The target is CDP-diacylglycerol--glycerol-3-phosphate 3-phosphatidyltransferase from Pseudomonadota, or possibly one domain of it. The site is mostly helical, a nonpolar patch bordered by polar and charged residues.

Target sequence: MGDPKSMSDDQFLAAFLDSSMPPAGFDHLGHMRAAWLLLQRRPFEDAVAETCNAIARLATRLGVPEKYNRTLSEALVRLMAHGGASNRALSWPDFLAANADLVGDARRVLVRHYSDETLYSEAARECFTAPDRQPLPL

The starting design is a 70-residue minibinder: MLLEYYEGNMYLAKYLSEESAEKYRKKVEEVMAKDISDEEKIEELRKIMYEMIREIAKERAERRNSGGNQ

The predicted pose of the binder on its target:
């Protein structure tokens, strides 16, 4: 079983969806890669749901179900789609290059939309919660 | 926290030419070796990540302009 960072797209997505992904693949870039693959391959709302559900299952499998936050996960997917993740002409490295803030400082992007109080509330962790600041672009 | 930023930078370096990747891996290792707090290291690694992402964009545009699908 290879390093998640060295997996092919098909290998990575399969491991993410069947929850066999090792902990090293359950990080910010790993979440972004899974979301990107699903946004490339599924209708938008299906990609959102499938990504969030897969993150939740993997968090449970890895013994950290409390790390799952539905609003955070869904907001990331929606922000990525706005950044071009659904554009099939945009390769993964070109997407990363076009979305430096999401890659390097996603928290800074998220605070434009959510206060910490809203984003990390019990309600927001369990169900997608609308932003209390600026609306999400999608 | 610090480890995630380190691994993230090492991952992104894979999208650069070998020469650039070596340059950025060296920059990352130099930050890790500094006698500064983890928070300070994270901020420096974030700056390197932004620099690297811009270099990835530049190199990919150059490859497209030289007519190669690489």
């Amino acid at each position: 079983m290879g390093d998640p960072k060295s997996m092919s797209d098909d290998q990575f997505l399969a491991a993410f969806l069947d929850s066999s992904m090792p902990p090293a693949g359950f990080d910010h870039l790993g979440h972004m890669r899974a979301a990107w693959l699903l946004l490339q391959r599924r209708p938008f709302e299906d990609a959102v749901a499938e990504t969030c559900n897969a993150i939740a299952r993997l968090a449970t499998r890895l013994g950290v179900p409390e790390k799952y936050n539905r609003t955070l996960s869904e907001a990331l997917v929606r922000l990525m789609a706005h950044g071009g993740a659904s554009n099939r002409a945009l390769s993964w490295p070109d997407f990363l290059a076009a979305n430096a803030d999401l890659v390097g400082d996603a928290r800074r992007v998220l605070v434009r939309h959510y206060s910490d109080e809203t984003l990390y509330s019990e309600a927001a962790r369990e169900c997608f919660t609308a932003p209390d600041r600026q609306p999400l672009p999608l | 926290m610090l480890l995630e930023y380190y691994e993230g930078n090492m991952y992104l370096a894979k999208y650069l030419s070998e020469e650039s990747a070596e340059k950025y891996r060296k920059k990352v290792e130099e930050v890790m070796a500094k006698d500064i707090s983890d928070e300070e290291k994270i901020e420096e690694l974030r700056k390197i990540m932004y620099e690297m992402i811009r270099e990835i964009a530049k190199e990919r545009a150059e490859r497209r302009n030289s007519g190669g699908n690489q």

The binder's first helix sets Glu4 against target Asp27 and His28, and Tyr11 and Tyr15 against target Trp92 and Pro93, respectively. Its third helix lays Met49, Tyr50 and Ile53 over target Ala97, Ala100 and Val103, with arginines on either side reaching target Asp94 and Asp105. All structures and binding effects here, however plausible, are computed rather than measured. Each step mutates the best design so far, the incumbent.

The first step is E22K, which the model says likely has no real effect on binding. Binder position 22 lies on the second helix, and neither glutamate nor lysine makes lasting contact with the target, which probably explains why a charge reversal is tolerated. Glu22 stays.

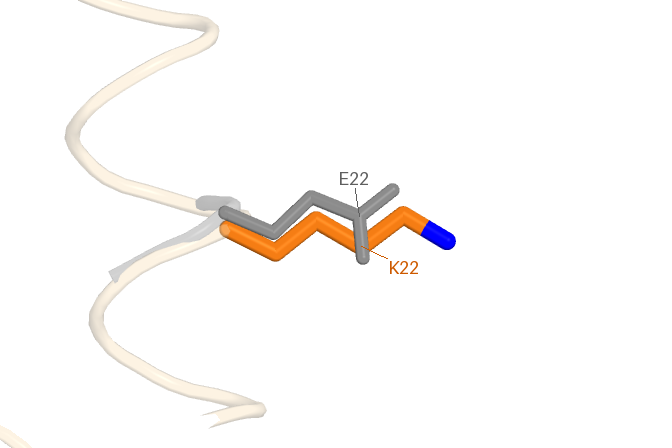
E22K, with the old side chain in gray and the new in orange; target residues, blue in close-ups, are too distant to appear. The close-ups each come from a single predicted structure, whose polar contacts are dashed; the text goes by what most predictions agree on, which may be fewer bonds.

Y11A with K14Q renders the binder far less sticky in the prediction. Binder Tyr11 rests against target Lys5 and hydrogen-bonds to Trp92, while binder Lys14 only grazes target Lys5 and Ser6. The variant cannot be placed reliably. I suspect the missing ring and hydroxyl, though the two mutations are not separated.

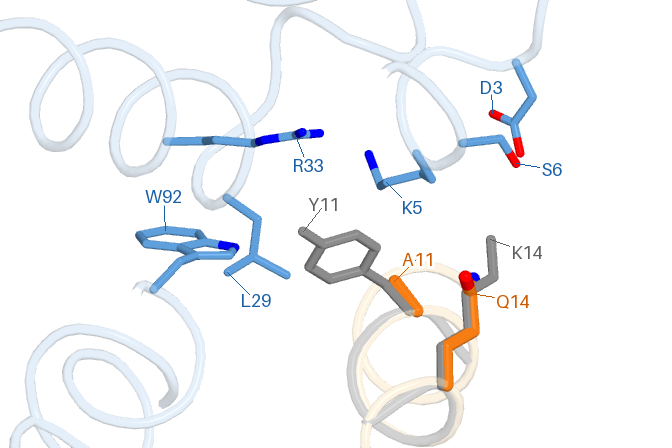
Y11A and K14Q, overlaid on the incumbent's pose near target Lys5, Ser6 and Trp92.

Against the incumbent, Y15V with I56Y sharply lowers predicted affinity. Binder Tyr15 covers target Pro93, and binder Ile56, on the third helix, brushes target Pro93 and Ala97. No convincing complex emerges. Valine may be too short to cover the proline, or the new tyrosine may crowd it.

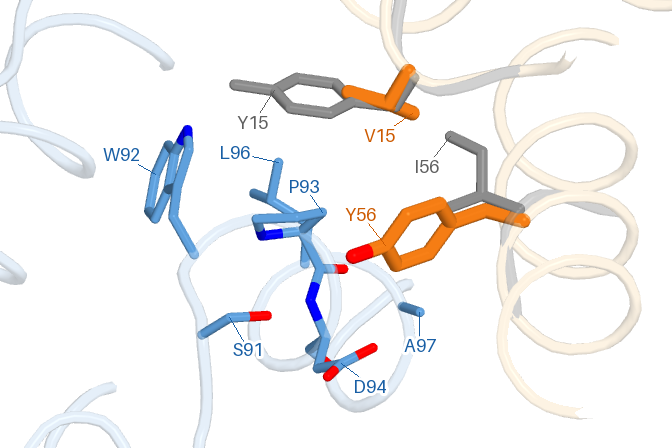
Y15V and I56Y on the incumbent's pose, around target Pro93 and Ala97.

Y11L with L12Y is expected to weaken the complex greatly. Leucine cannot make the hydrogen bond from binder Tyr11 to target Trp92, and position 12, previously in light contact with target Leu96 and Val103, must house a larger, more polar side chain. Either could explain why the docking becomes uncertain.

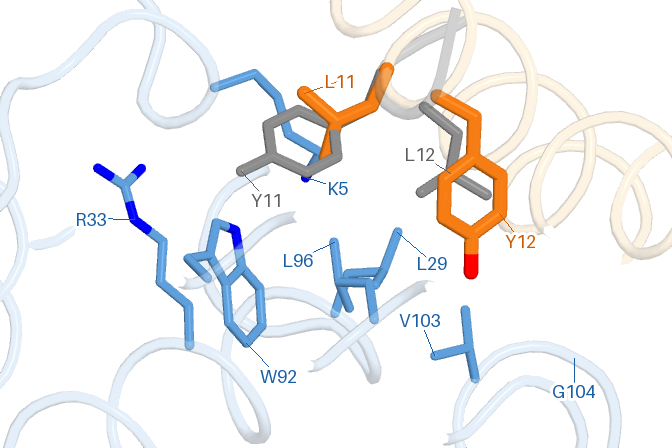
Y11L and L12Y on the incumbent's pose, near target Trp92, Leu96 and Val103.

With A57I and R60N in place, the modelled binder badly underperforms the incumbent. Binder Arg60 does several jobs on the target: it hydrogen-bonds to Ser91, lies along Pro93 and Asp94, and forms a salt bridge with Asp94. Asparagine lacks that reach and charge, while isoleucine adds bulk where binder Ala57 just meets target Ala97. The variant has no dependable placement.

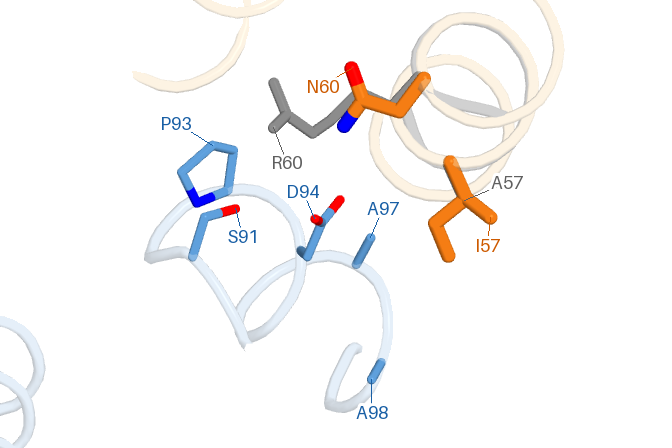
A57I and R60N on the incumbent's pose, beside target Ser91, Asp94 and Ala97.

The binder bearing I53W is predicted to engage the target far less tightly. Binder Ile53 sits against target Ala97, Ala100 and Val103, and with tryptophan no clear binding mode survives. The surface is nonpolar, but an indole is probably too big to fit between the helices.

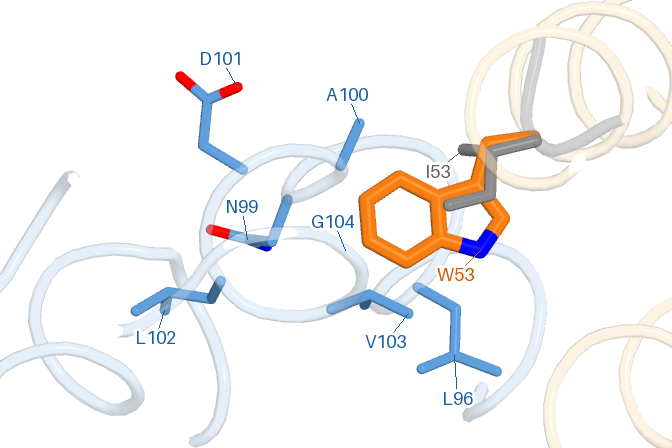
I53W on the incumbent's pose, near target Leu96, Ala100 and Val103.

According to the model, Y15F likely enhances binding. Where binder Tyr15 contacts target Pro93, phenylalanine also reaches target Trp92 and Leu96. Dropping the hydroxyl plausibly lets the ring settle among these nonpolar groups without the cost of burying a polar one. This variant becomes the incumbent.

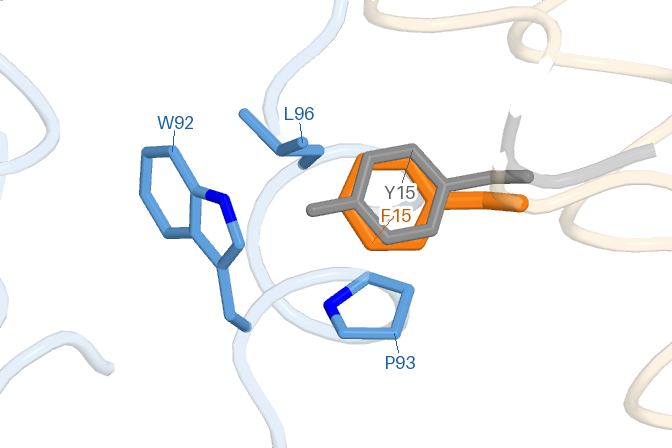
Y15F with target Trp92, Pro93 and Leu96.

E4R makes the modelled binder much less sticky. Binder Glu4 lies against target Asp27, a like charge, so arginine looks attractive on paper. But the glutamate also hydrogen-bonds to the backbone of target His28, presumably as an acceptor, a role arginine's side chain cannot fill. The variant's position on the target is unresolved.

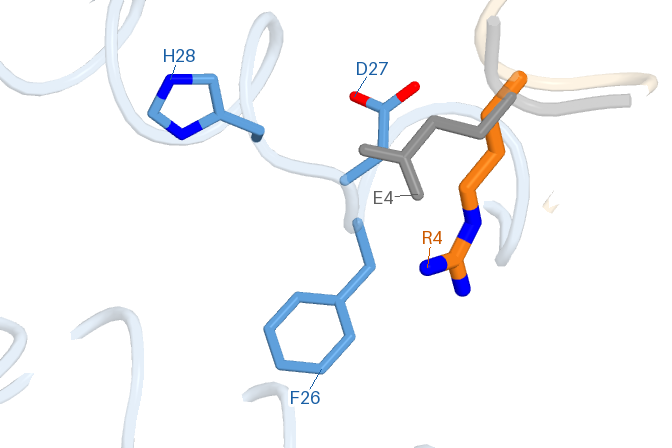
E4R with target Phe26, Asp27 and His28.

Y11R with I53T drops computed affinity far below the incumbent's. The binder gives up the aromatic ring beside target Lys5 and Trp92, and offers a smaller, polar threonine to target Ala97, Ala100 and Val103. With no reliable complex to inspect, I cannot divide the blame.

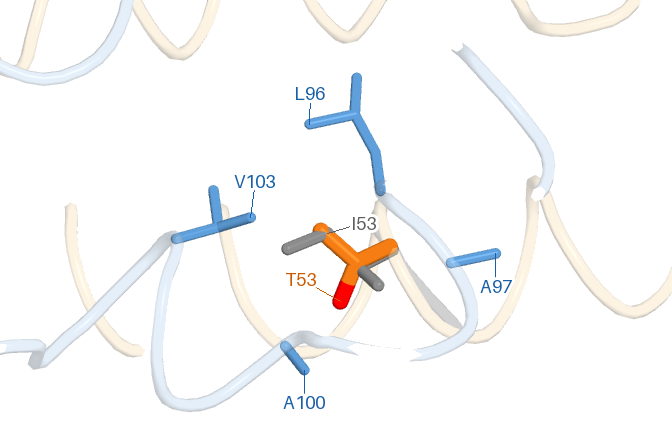
I53T on the incumbent's pose, facing target Leu96, Ala97, Ala100 and Val103.

Y11W with K14Y is expected to weaken the complex severely. In the incumbent, binder Lys14 hydrogen-bonds to the backbone of target Lys5, and binder Tyr11 to target Trp92. Both give way to bulkier side chains, and the docking is no longer credible. Aromatic character alone may not suffice at position 11, although K14Y could be responsible.

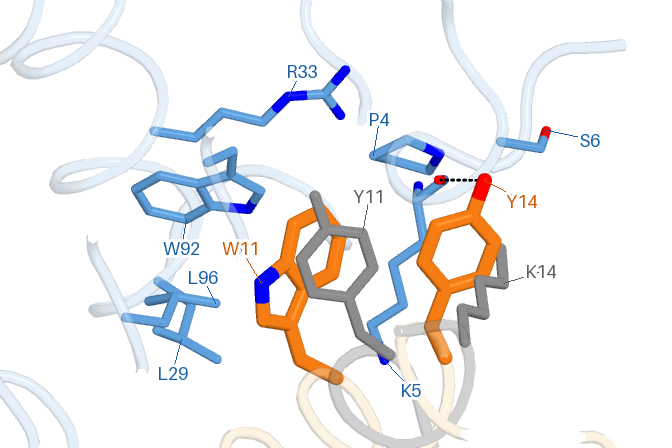
Y11W and K14Y near target Lys5, Ser6 and Trp92.

With R60E in place, the binder falls far short of the incumbent in the prediction. The mutation replaces the binder's salt bridge to target Asp94 with a like charge, and no stable placement is found. Repulsion probably adds to the loss of arginine's contacts with target Ser91 and Pro93.

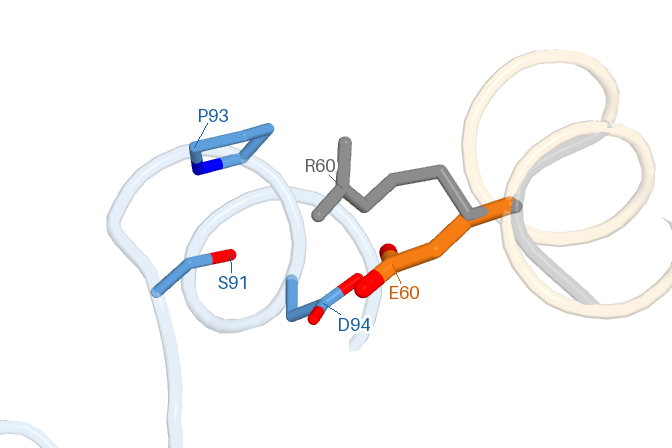
R60E on the incumbent's pose, with target Ser91, Pro93 and Asp94.

The binder carrying E4D is computed to hold the target much less tightly. The shorter aspartate remains near the negative charge of target Asp27 but loses both the packing there and the bond to the His28 backbone. Elsewhere, binder Leu12 and Ala57 gain contact with target Leu29 and Ala97, while binder Arg46 and Met49 lose contacts along target Val103 to Asp105. Together with E4R, this suggests that position 4 needs an acceptor with glutamate's reach.

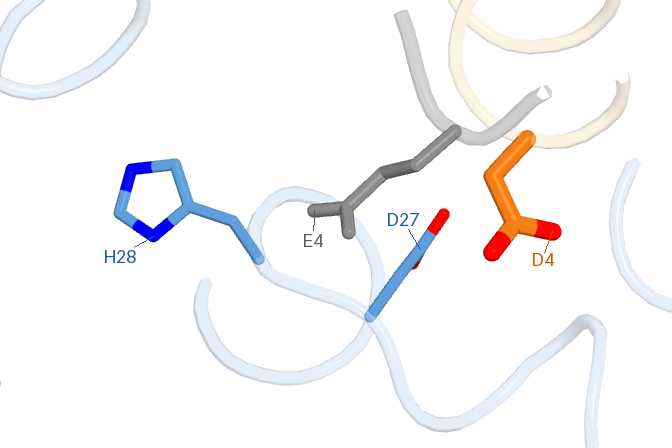
E4D with target Asp27 and His28.

By the model's account, R60K likely diminishes binding a great deal. Lysine keeps the positive charge that suits target Asp94, yet the binder cannot be docked with confidence. Charge is apparently not enough; arginine's broad guanidinium group may be what lets it engage target Ser91 and Asp94 together.

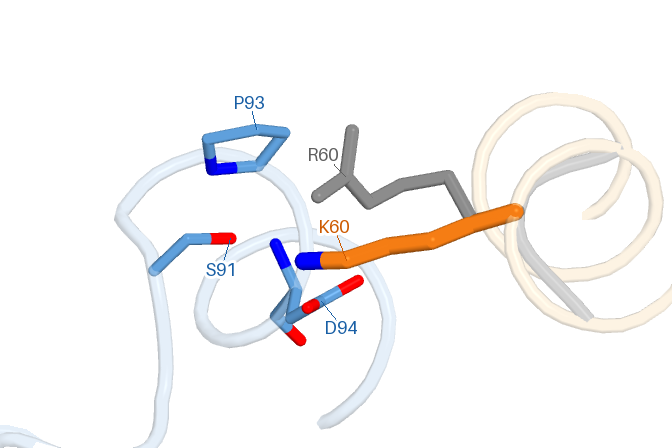
R60K on the incumbent's pose, with target Ser91, Pro93 and Asp94.

I42V with R54A yields a binder predicted to be stickier. Neither of these third-helix positions touches the target consistently, before or after, so the contacts do not explain the gain. Both mutations pass into the new incumbent.

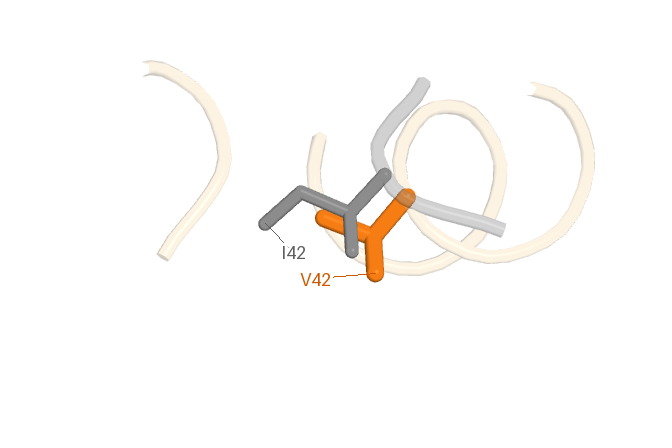
I42V, with no target residue near enough to draw.

From that baseline, I53L raises predicted affinity. Leucine keeps the contacts with target Ala97, Ala100 and Val103 and adds Leu96. Binder Tyr50 meanwhile gives up its packing and hydrogen bond with target Asp101 and meets target Gly104. The same volume, branched farther from the backbone, seems to fit this patch better, and Leu53 is carried forward.

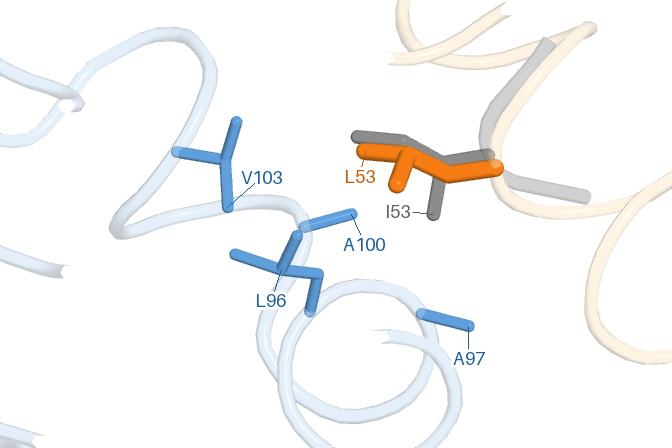
I53L with target Leu96, Ala97, Ala100 and Val103.

R46Y with R64H is expected to weaken the complex. Binder Tyr46 still lies against target Gly104 and Asp105, but trades arginine's hydrogen bond to the Gly104 backbone for one to target Arg108. Binder His64 loses the salt bridge to target Asp94, and binder Tyr50 leaves target Gly104. The new contact apparently does not repay these losses.

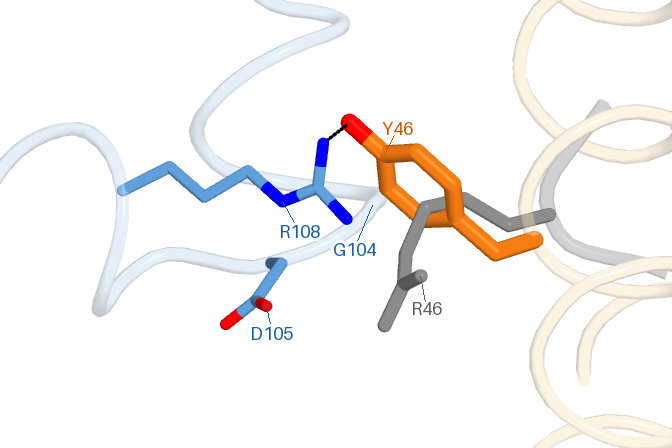
R46Y with target Gly104, Asp105 and Arg108.

With R46H and R60M, the modelled binder underperforms the incumbent. Binder His46 keeps the bond to the target's Gly104 backbone but leaves Asp105. Binder Met60 still lines target Pro93 and Asp94, without the salt bridge or the Ser91 bond. Binder Met49 and Tyr50 gain contacts with target Gly104 and Asp105, while binder Tyr5 loses its bond to Gly104. Retained packing may make this milder than the other replacements of Arg60, but the accompanying mutations differ too.

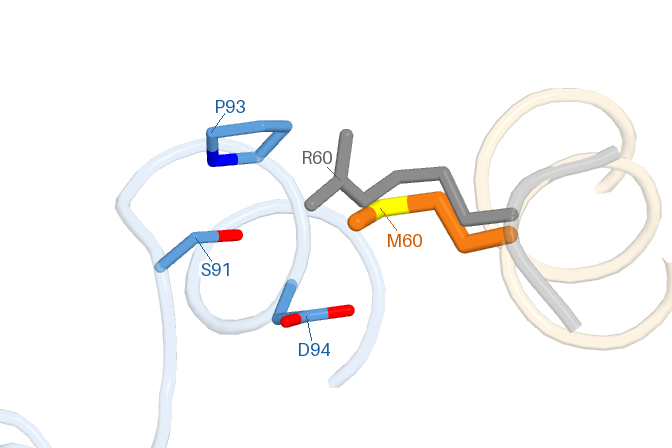
R60M with target Ser91, Pro93 and Asp94.

The binder bearing Y5W is predicted to engage the target about as tightly as the incumbent. On the first helix, tyrosine's hydrogen bond to the backbone of target Gly104 gives way to tryptophan packing there, and binder Arg46 loses its packing against target Gly104 and Asp105. The changes may roughly cancel, and Tyr5 stays.

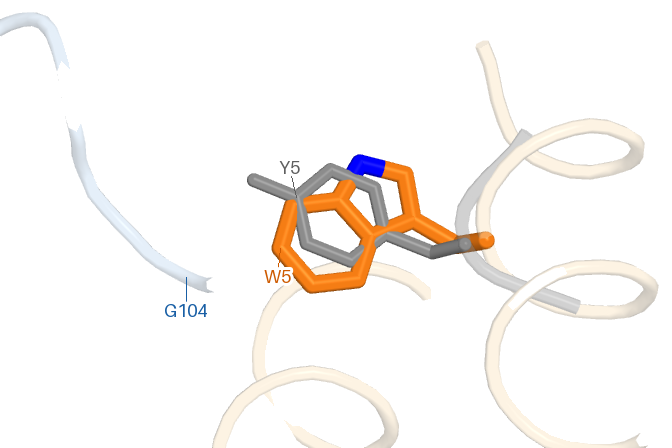
Y5W with target Gly104.

The model indicates that L53F likely diminishes binding greatly. Phenylalanine touches the same target residues as leucine, Leu96, Ala97, Ala100 and Val103, while binder Tyr50 returns from target Gly104 to Asp101. The contacts alone hardly explain so large a loss. As with tryptophan, I suspect a rigid ring fits poorly here.

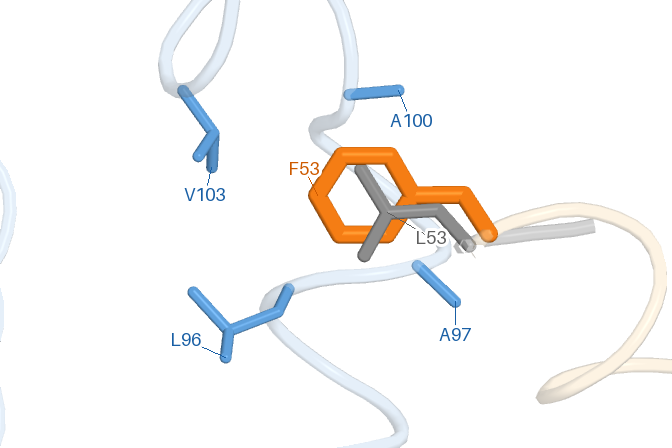
L53F with target Leu96, Ala97, Ala100 and Val103.

The best design overall carries Y15F, I42V, I53L and R54A. It is predicted to bind far better than the starting design, and its interface is modelled with confidence.

Final sequence: MLLEYYEGNMYLAKFLSEESAEKYRKKVEEVMAKDISDEEKVEELRKIMYEMLAEIAKERAERRNSGGNQ

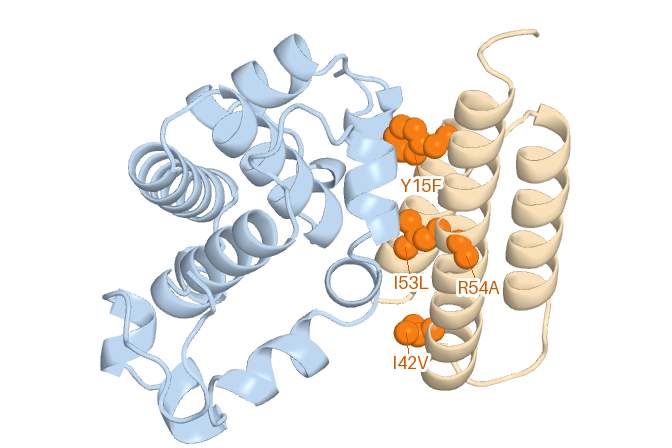
The final complex, with the target in pale blue, the binder in pale orange and the mutated side chains as orange spheres.

The predictions favor a binder with a closely fitted nonpolar centre: phenylalanine at position 15 against target Trp92 and Pro93, and leucine at 53 against target Leu96, Ala97, Ala100 and Val103. Binder Met49 and Tyr50 flank this centre, though neither is varied. Around it, they favor polar groups with particular reach: glutamate at 4 for the target's His28 backbone, and arginine at 60 for target Ser91 and Asp94. Binder Tyr11, Arg46 and Arg64 also look worth keeping for target Trp92, Gly104 and Asp94, respectively, although that evidence comes only from paired mutations. Binder positions 5 and 22 tolerate the changes tried. The predictions argue against aromatic bulk at 53, and against either reversing the charge at 4 and 60 or assuming that another side chain of the same charge will do.